Scientist: The nanobody covers a mostly helical face of the C-terminal domain of a bacterial transcriptional regulatory protein, where aromatic side chains lie among charged ones.

Target: MNYSVDYQPEPEISINDLIICPCYRSVYLSDQHVSLTTKEFDLLYFLARHPGWALTKEQIYEAVWGEDSFGSCHTVENTIYRLRKKIEKNASSPEFIHTLIGYGYKFVAA

Starting nanobody: QVQLQESGGGLVQPGGSLRLSCAASGSVGNIAVMGWYRQVPGKERELVATIFRSGNPIFADSARGRFTISRGNAKNTVYLQMNNLKPEDTAVYYCWSMERTGFSYDTWGQGTQVTVSS

Here is the predicted structure of the unmutated complex.
């Protein structure tokens, strides 16, 4: 039962062996909990709920951090780097978070 | 809480144009992305276009080349210019917004009907 009419629980996102639970802000890979920082989770969740979107680093920064600022590319790059180490079997050949050379990133669901 | 109000829908002949408007009000400081989805009865809502502050829009394939999306000067209004309209563009068009991640709620307008027929 919802305790307000404008509350809507957000559903899990399940892609292969990756499960993202927004209600608990938890992530599982092959049934094992993956410990993410707040921004790692926010970034992963933003990408995963928009599969196939070709997003620039600036767009990602804007959606996840909400600021327009110089240097936002380094923050996104560093967060993607750390995230890939935690959820990609081979971060050099990622299954989920793909680099679009000269542009940004895309999340692949299939 | 964000509120979205669409306007500008209507009946238009094939090949015609319409301009949809969406004004956001309420706690608009948290909005990161605004855009448009559309829905044909019996089908799921599908993306049409989005716009970020960076100004790089994302378009569905069906809209690319025919539609443009822009922000108003106040940045809490978005416009969808739809040109060369086809009967398959007939749908209810919904304004959509996404707050910064961490607030987690998508907000939807009530929708505006676009009908393309002779």
């Amino acid at each position: 039962m919802n305790y307000s009419v404008d509350y809507q629980p957000e559903p899990e996102i399940s892609i292969n062996d990756l499960i993202i639970c927004p209600c608990y802000r938890s992530v599982y890979l092959s049934d094992q909990h993956v410990s993410l920082t707040t921004k790692e989770f926010d970034l992963l969740y933003f990408l995963a709920r928009h599969p196939g979107w070709a997003l620039t680093k600036e767009q990602i920064y804007e959606a996840v951090w909400g600021e327009d600022s110089f240097g936002s590319c380094h923050t996104v790059e560093n967060t993607i780097y750390r995230l890939r180490k935690k959820i990609e079997k081979n971060a050099s050949s990622p299954e989920f978070i793909h680099t679009l050379i000269g542009y940004g990133y895309k999340f692949v669901a299939a | 809480q964000v509120q979205l109000q669409e306007s500008g829908g209507g009946l238009v002949q094939p090949g015609g144009s319409l301009r949809l408007s969406c004004a956001a009000s309420g706690s608009v400081g948290n909005i990161a992305v605004m855009g448009w989805y559309r829905q044909v009865p019996g089908k799921e809502r599908e993306l049409v276009a989005t716009i970020f502050r960076s100004g790089n829009p994302i378009f569905a394939d069906s809209a690319r080349g025919r539609f443009t999306i822009s922000r108003g000067n106040a940045k809490n209004t978005v416009y969808l210019q739809m040109n060369n309209l086809k009967p398959e563009d007939t749908a209810v068009y919904y304004c959509w917004s996404m707050e910064r991640t961490g607030f987690s709620y998508d907000t939807w307008g009530q929708g505006t009907q676009v009908t393309v027929s002779s």

What holds them together?

Colleague: Binder L47, T50, I58 and W96 gather around target W53, F52 fills a patch beside target F46, and CDR3 reaches target A63 and R49. Numbering is sequential along each chain, not an antibody scheme. Every structure and outcome here is predicted, with no binding measured. Each round alters the parent, the best design so far.

Scientist: What about G102->S + Y105->R in CDR3? G102 has no stable contact, and Y105 grazes target E10.

Colleague: Predicted binding is essentially unchanged, so the parent stays. Neither new side chain engages the target.

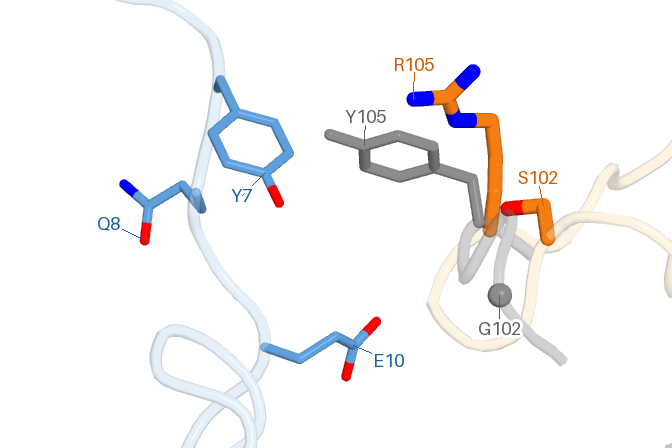
G102->S + Y105->R near target Y7, Q8 and E10, with old side chains gray, new ones orange and target residues blue. Here and below, any dashes link polar atoms that lie close in one sampled model; only those that persist from model to model count as bonds in the text.

Scientist: Then T50->I + F52->L + I58->F + R100->L? T50 and I58 touch target W53; F52 meets target F46, L55, Q59 and E62; R100 lies on target W65 and G66.

Colleague: The set is predicted to weaken binding. The binder shifts: F58 covers target W53, L55 and Q59, but L52 leaves target F46 and L55, L100 hardly engages, and W96 loses target W53. Those losses may outweigh the gains.

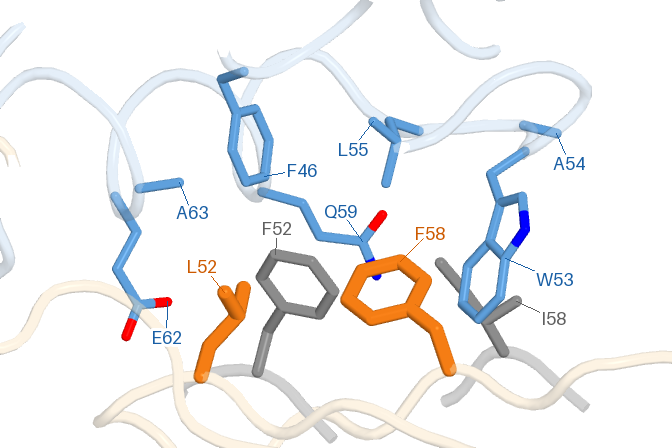
F52->L and I58->F beside target F46, W53, L55 and Q59.

Scientist: And T50->Y + F52->L + R100->Y + G102->E, replacing three of those contacts and the free glycine?

Colleague: This is predicted to weaken binding greatly. No reliable pose emerges, so contacts cannot identify the cause.

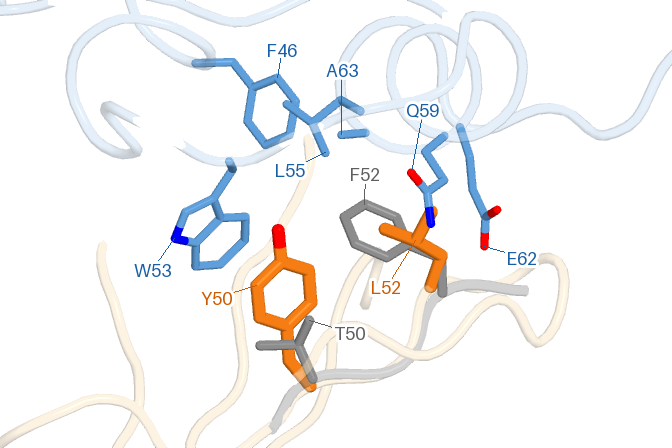
T50->Y and F52->L overlaid on the parent's pose, near target F46, W53 and L55.

Scientist: W96->G + R100->N changes the CDR3 residues resting on target W53 and on W65 and G66. What follows?

Colleague: The pair is predicted to weaken binding sharply, leaving no dependable pose. Glycine removes a large ring and may loosen the loop's base.

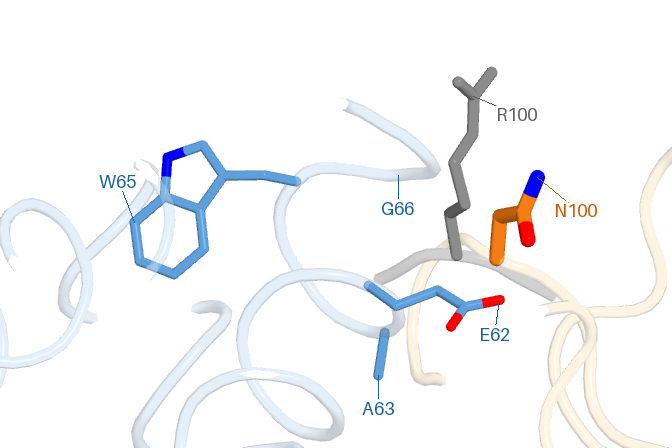
R100->N near target E62, A63, W65 and G66.

Scientist: How about R53->G + I58->V + E99->D + R100->I? R53's backbone hydrogen-bonds to target E62, E99 has no stable contact, and I58 and R100 pack as before.

Colleague: They are predicted to weaken binding. The placement is uncertain, and smaller side chains at all four sites may simply offer less surface.

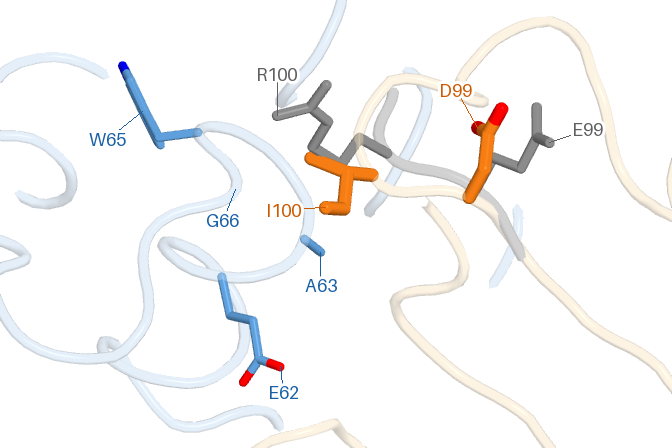
E99->D and R100->I near target E62, W65 and G66.

Scientist: Take S54->H + R100->M. S54's backbone also bonds to target E62, while R100 covers target W65 and G66.

Colleague: Again, the swaps are predicted to weaken binding. H54 keeps the backbone bond, but M100 only brushes target A63 and V64. Losing arginine's contacts is the likelier cause.

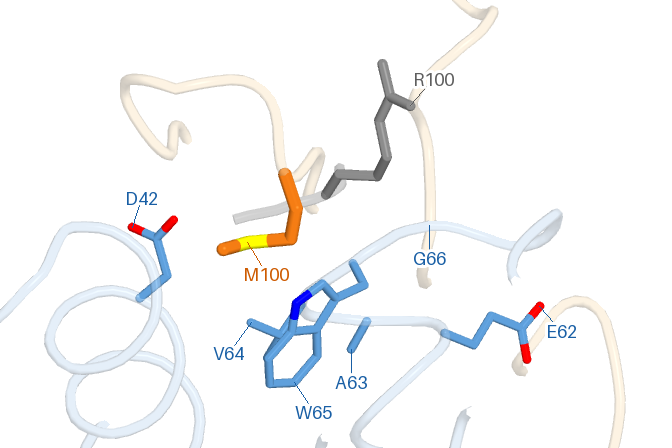
R100->M among target A63, V64, W65 and G66.

Scientist: What of N56->S + F103->L? N56 in CDR2 leans on target Q59, and F103 has no lasting contact.

Colleague: This pair is predicted to strengthen binding and becomes the parent. S56 adds a hydrogen bond to target Q59, while L103 just skims target P22 and R25. The short hydroxyl side chain probably helps, though it is not tested alone.

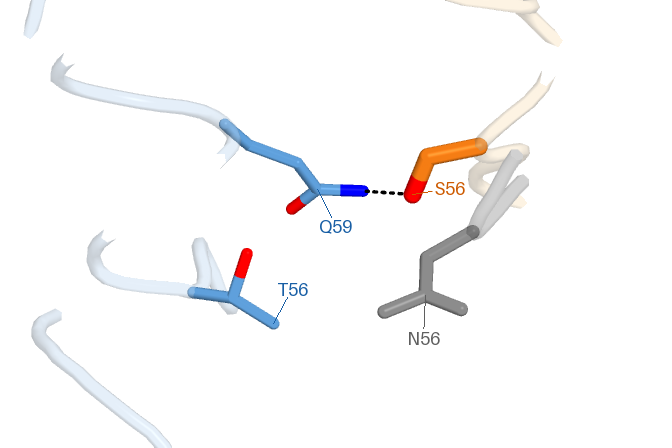
N56->S beside target T56 and Q59.

Scientist: Now F52->Y + S56->R + P57->L + I58->Q? F52 occupies the target F46 patch, the other three meet target Q59, and I58 also touches target W53.

Colleague: They are predicted to weaken binding severely, with no trustworthy pose. Arginine may crowd serine's site, and glutamine puts a polar group against a ring.

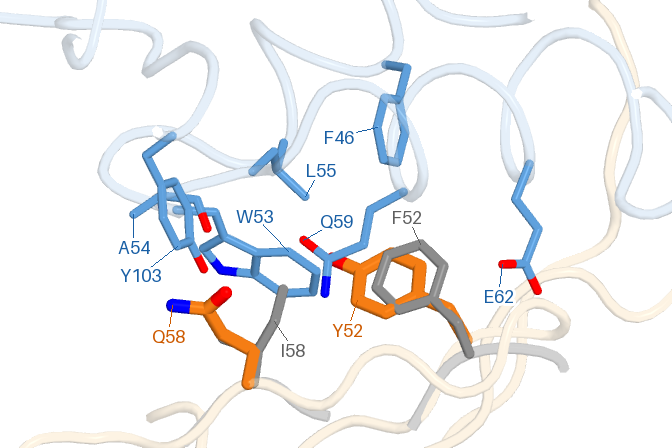
F52->Y and I58->Q overlaid on the parent's pose, near target F46, W53 and Q59.

Scientist: Consider F52->D + S104->R. F52 fills that same patch, and S104 grazes target E10 and R49.

Colleague: The combination is predicted to weaken binding heavily, and the pose is unresolved. Aspartate would bury a negative charge beside target E62, a plausible penalty.

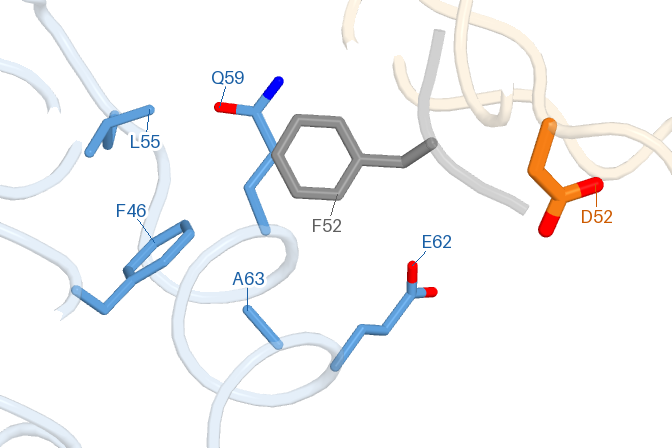
F52->D facing target F46, L55 and E62.

Scientist: And R53->Y + S56->I + L103->F + S104->T? In this parent, R53 also forms a salt bridge with target E67. S56 bonds to target Q59, and the CDR3 pair touch only lightly.

Colleague: These are predicted to weaken binding markedly. No credible pose remains, but isoleucine cannot make serine's side-chain hydrogen bond, and tyrosine lacks arginine's charge.

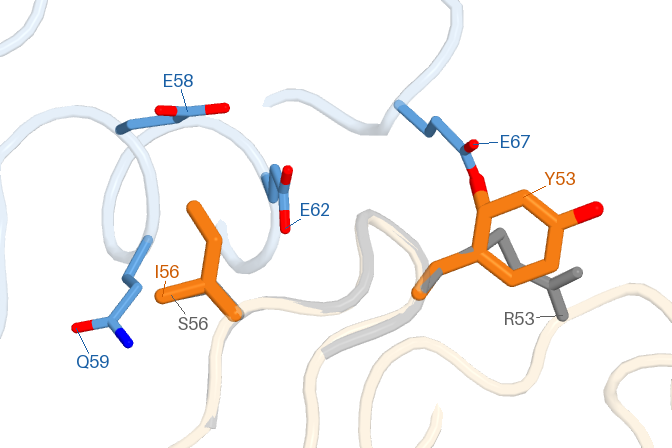
R53->Y and S56->I near target Q59, E62 and E67.

Scientist: What happens with F52->K + Y105->F? F52 lies against target F46, L55, Q59 and E62, and Y105 now rests on target P9 and E10.

Colleague: That is predicted to weaken binding greatly, without a settled pose. Even with target E62 nearby, the patch seems too nonpolar for lysine.

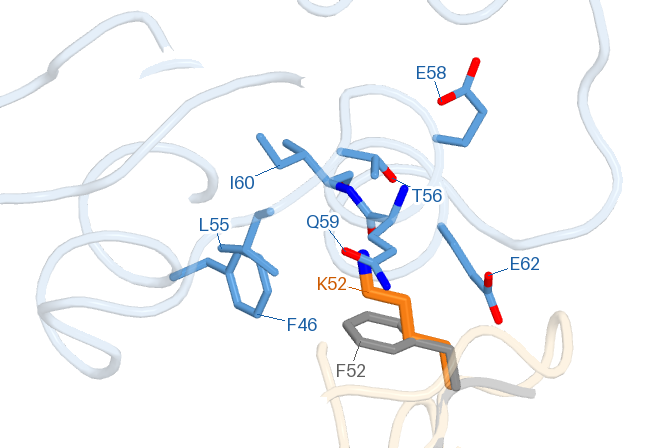
F52->K overlaid on the parent's pose, near target F46, L55 and E62.

Scientist: How does W96->Y + T101->N fare? W96 packs against target H50 and W53. T101 touches target D42 and shares a backbone hydrogen bond with target A63.

Colleague: It is predicted to weaken binding. Y96 only grazes target R49 and H50, and N101 trades threonine's contacts for a hydrogen bond to target K39. That bond apparently cannot repay the lost packing.

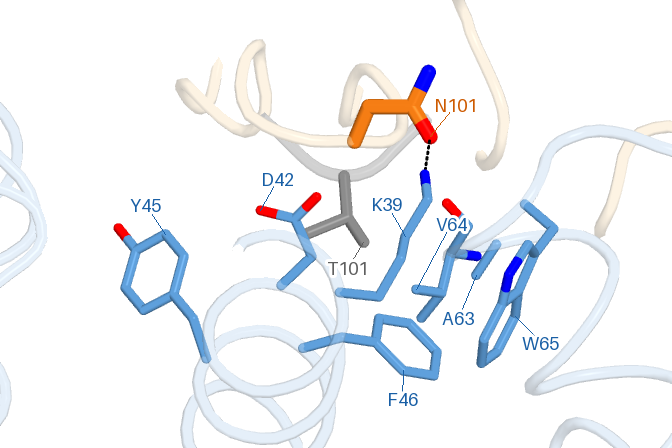
T101->N near target K39, D42 and A63.

Scientist: And R53->K + L103->E? R53 contacts target E62 and E67, and L103 skims target P22 and R25.

Colleague: Predicted binding stays about level, and the parent is retained. K53 keeps the backbone bond and packing but loses the salt bridge to target E67, suggesting that the bridge is dispensable. E103 finds no partner.

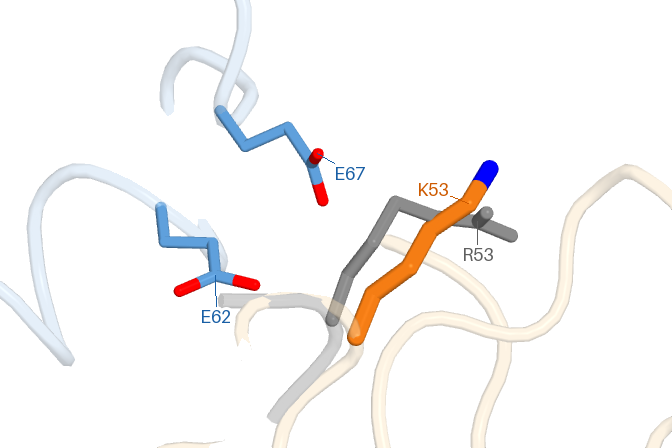
R53->K beside target E62 and E67.

Scientist: Then F52->L + R53->K + G102->N + D106->E? F52 and R53 sit as before, G102 brushes target D42 and Y45, and D106 forms a salt bridge with target R49.

Colleague: Together they are predicted to strengthen binding, and all four carry forward. The binder shifts, with L52 keeping target Q59 and E62, while T50 and W96 leave target W53. N102 hydrogen-bonds to target R25, and framework Y37 to target R49. The longer E106 keeps its bridge and adds a hydrogen bond to target Y45, despite nearing the like-charged target E10. These polar links may explain the gain. Leucine also appeared in two weakened variants, so its value is unclear.

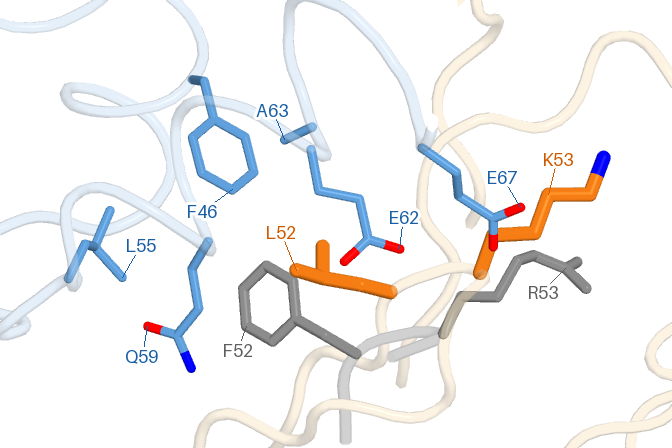
F52->L and R53->K near target F46, Q59, E62 and E67.

Scientist: What about T101->D + S104->A? In this pose T101 has no stable contact. S104 bonds to target P22's backbone and packs against target P22, F41 and Y45.

Colleague: The pair is predicted to strengthen binding and forms the new parent. D101 makes a salt bridge with target K39, and A104 keeps the packing without the hydrogen bond. Charge pairing and a methyl group among rings could both contribute.

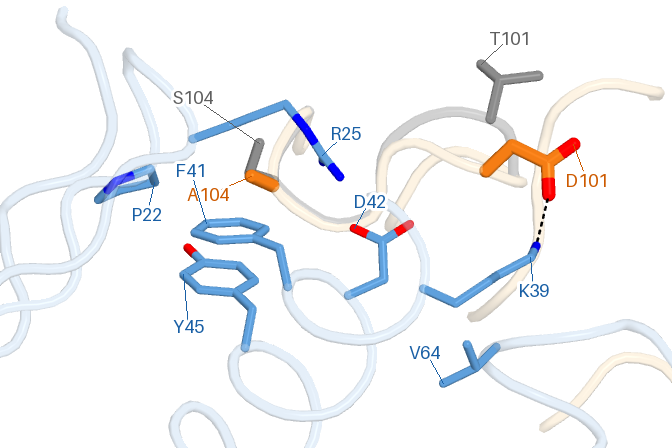
T101->D and S104->A near target P22, K39, F41 and Y45.

Scientist: Take W96->S + M98->Y + R100->W + E106->P. W96 now only skims the target, M98 packs against target Y45, F46 and R49, R100 bonds to the backbone of target E62 and A63, and E106 holds target Y45 and R49.

Colleague: This set is predicted to weaken binding substantially. The binder moves, and W100 finds packing around target F46. However, Y98 keeps only target R49, both salt bridges vanish, and S56 loses its bond to target Q59. Added bulk apparently cannot replace that network.

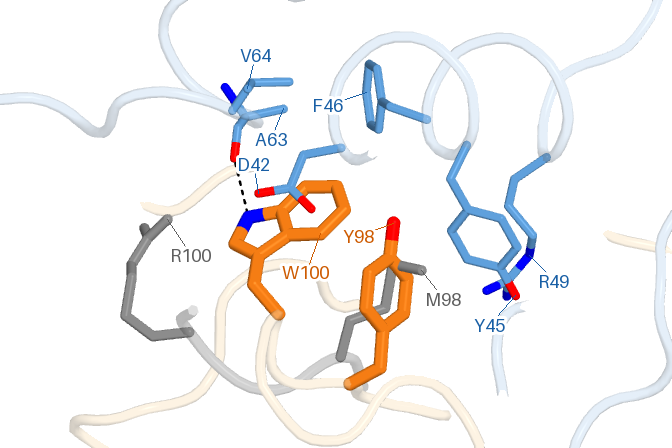
M98->Y and R100->W near target Y45, F46 and R49, with the parent overlaid on the new pose.

Scientist: And T50->Q + L52->S + D101->K + A104->L? T50 now hydrogen-bonds to target H50, L52 packs against target Q59, E62 and A63, D101 pairs with target K39, and A104 nestles by target F41.

Colleague: They are predicted to weaken binding drastically, and no convincing pose survives. Lysine would probably repel target K39, leucine may overfill alanine's niche, and serine offers little packing.

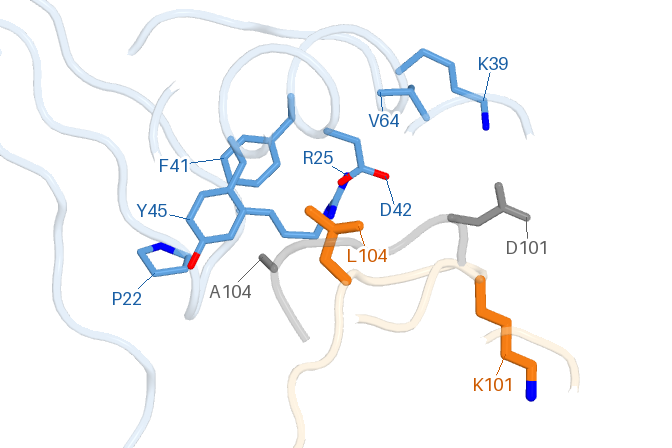
D101->K and A104->L overlaid on the parent's pose, near target K39, F41 and Y45.

Scientist: Which design comes out best overall?

Colleague: The one carrying F52->L + R53->K + N56->S + T101->D + G102->N + F103->L + S104->A + D106->E. It has a confidently modelled interface and is predicted to bind far more strongly than the start.

Its sequence: QVQLQESGGGLVQPGGSLRLSCAASGSVGNIAVMGWYRQVPGKERELVATILKSGSPIFADSARGRFTISRGNAKNTVYLQMNNLKPEDTAVYYCWSMERDNLAYETWGQGTQVTVSS

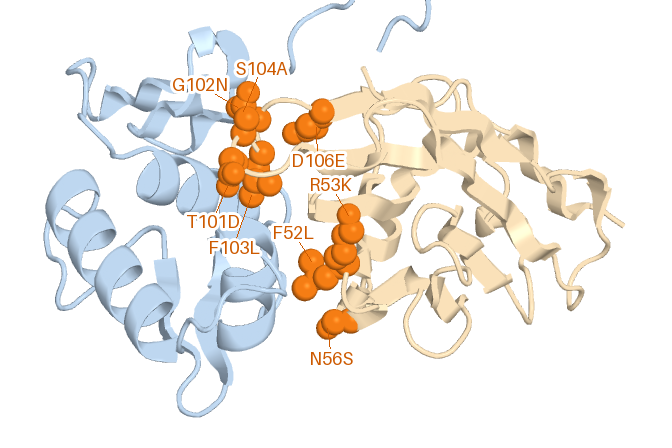
The final complex, with the target pale blue, the binder pale orange and changed side chains as orange spheres.

Scientist: So what does this target want from a binder?

Colleague: The predictions favor nonpolar packing edged by polar partners, though grouped swaps leave individual credit uncertain. In CDR2, they favor leucine or phenylalanine at 52, serine at 56 for target Q59, I58 against target W53, and backbone bonds from 53 and 54 to target E62.

In CDR3, they favor acidic residues at 101 and 106 for target K39 and R49, and asparagine at 102 for target R25. M98 and L103 cover target F46, while a small residue at 104 fits beside target P22, F41 and Y45. Every variant lacking R100 fares worse, although each has other swaps too.

The predictions argue against charged or polar residues at 52, bulk at 56 or 104, shrinking W96, and a positive charge facing target K39.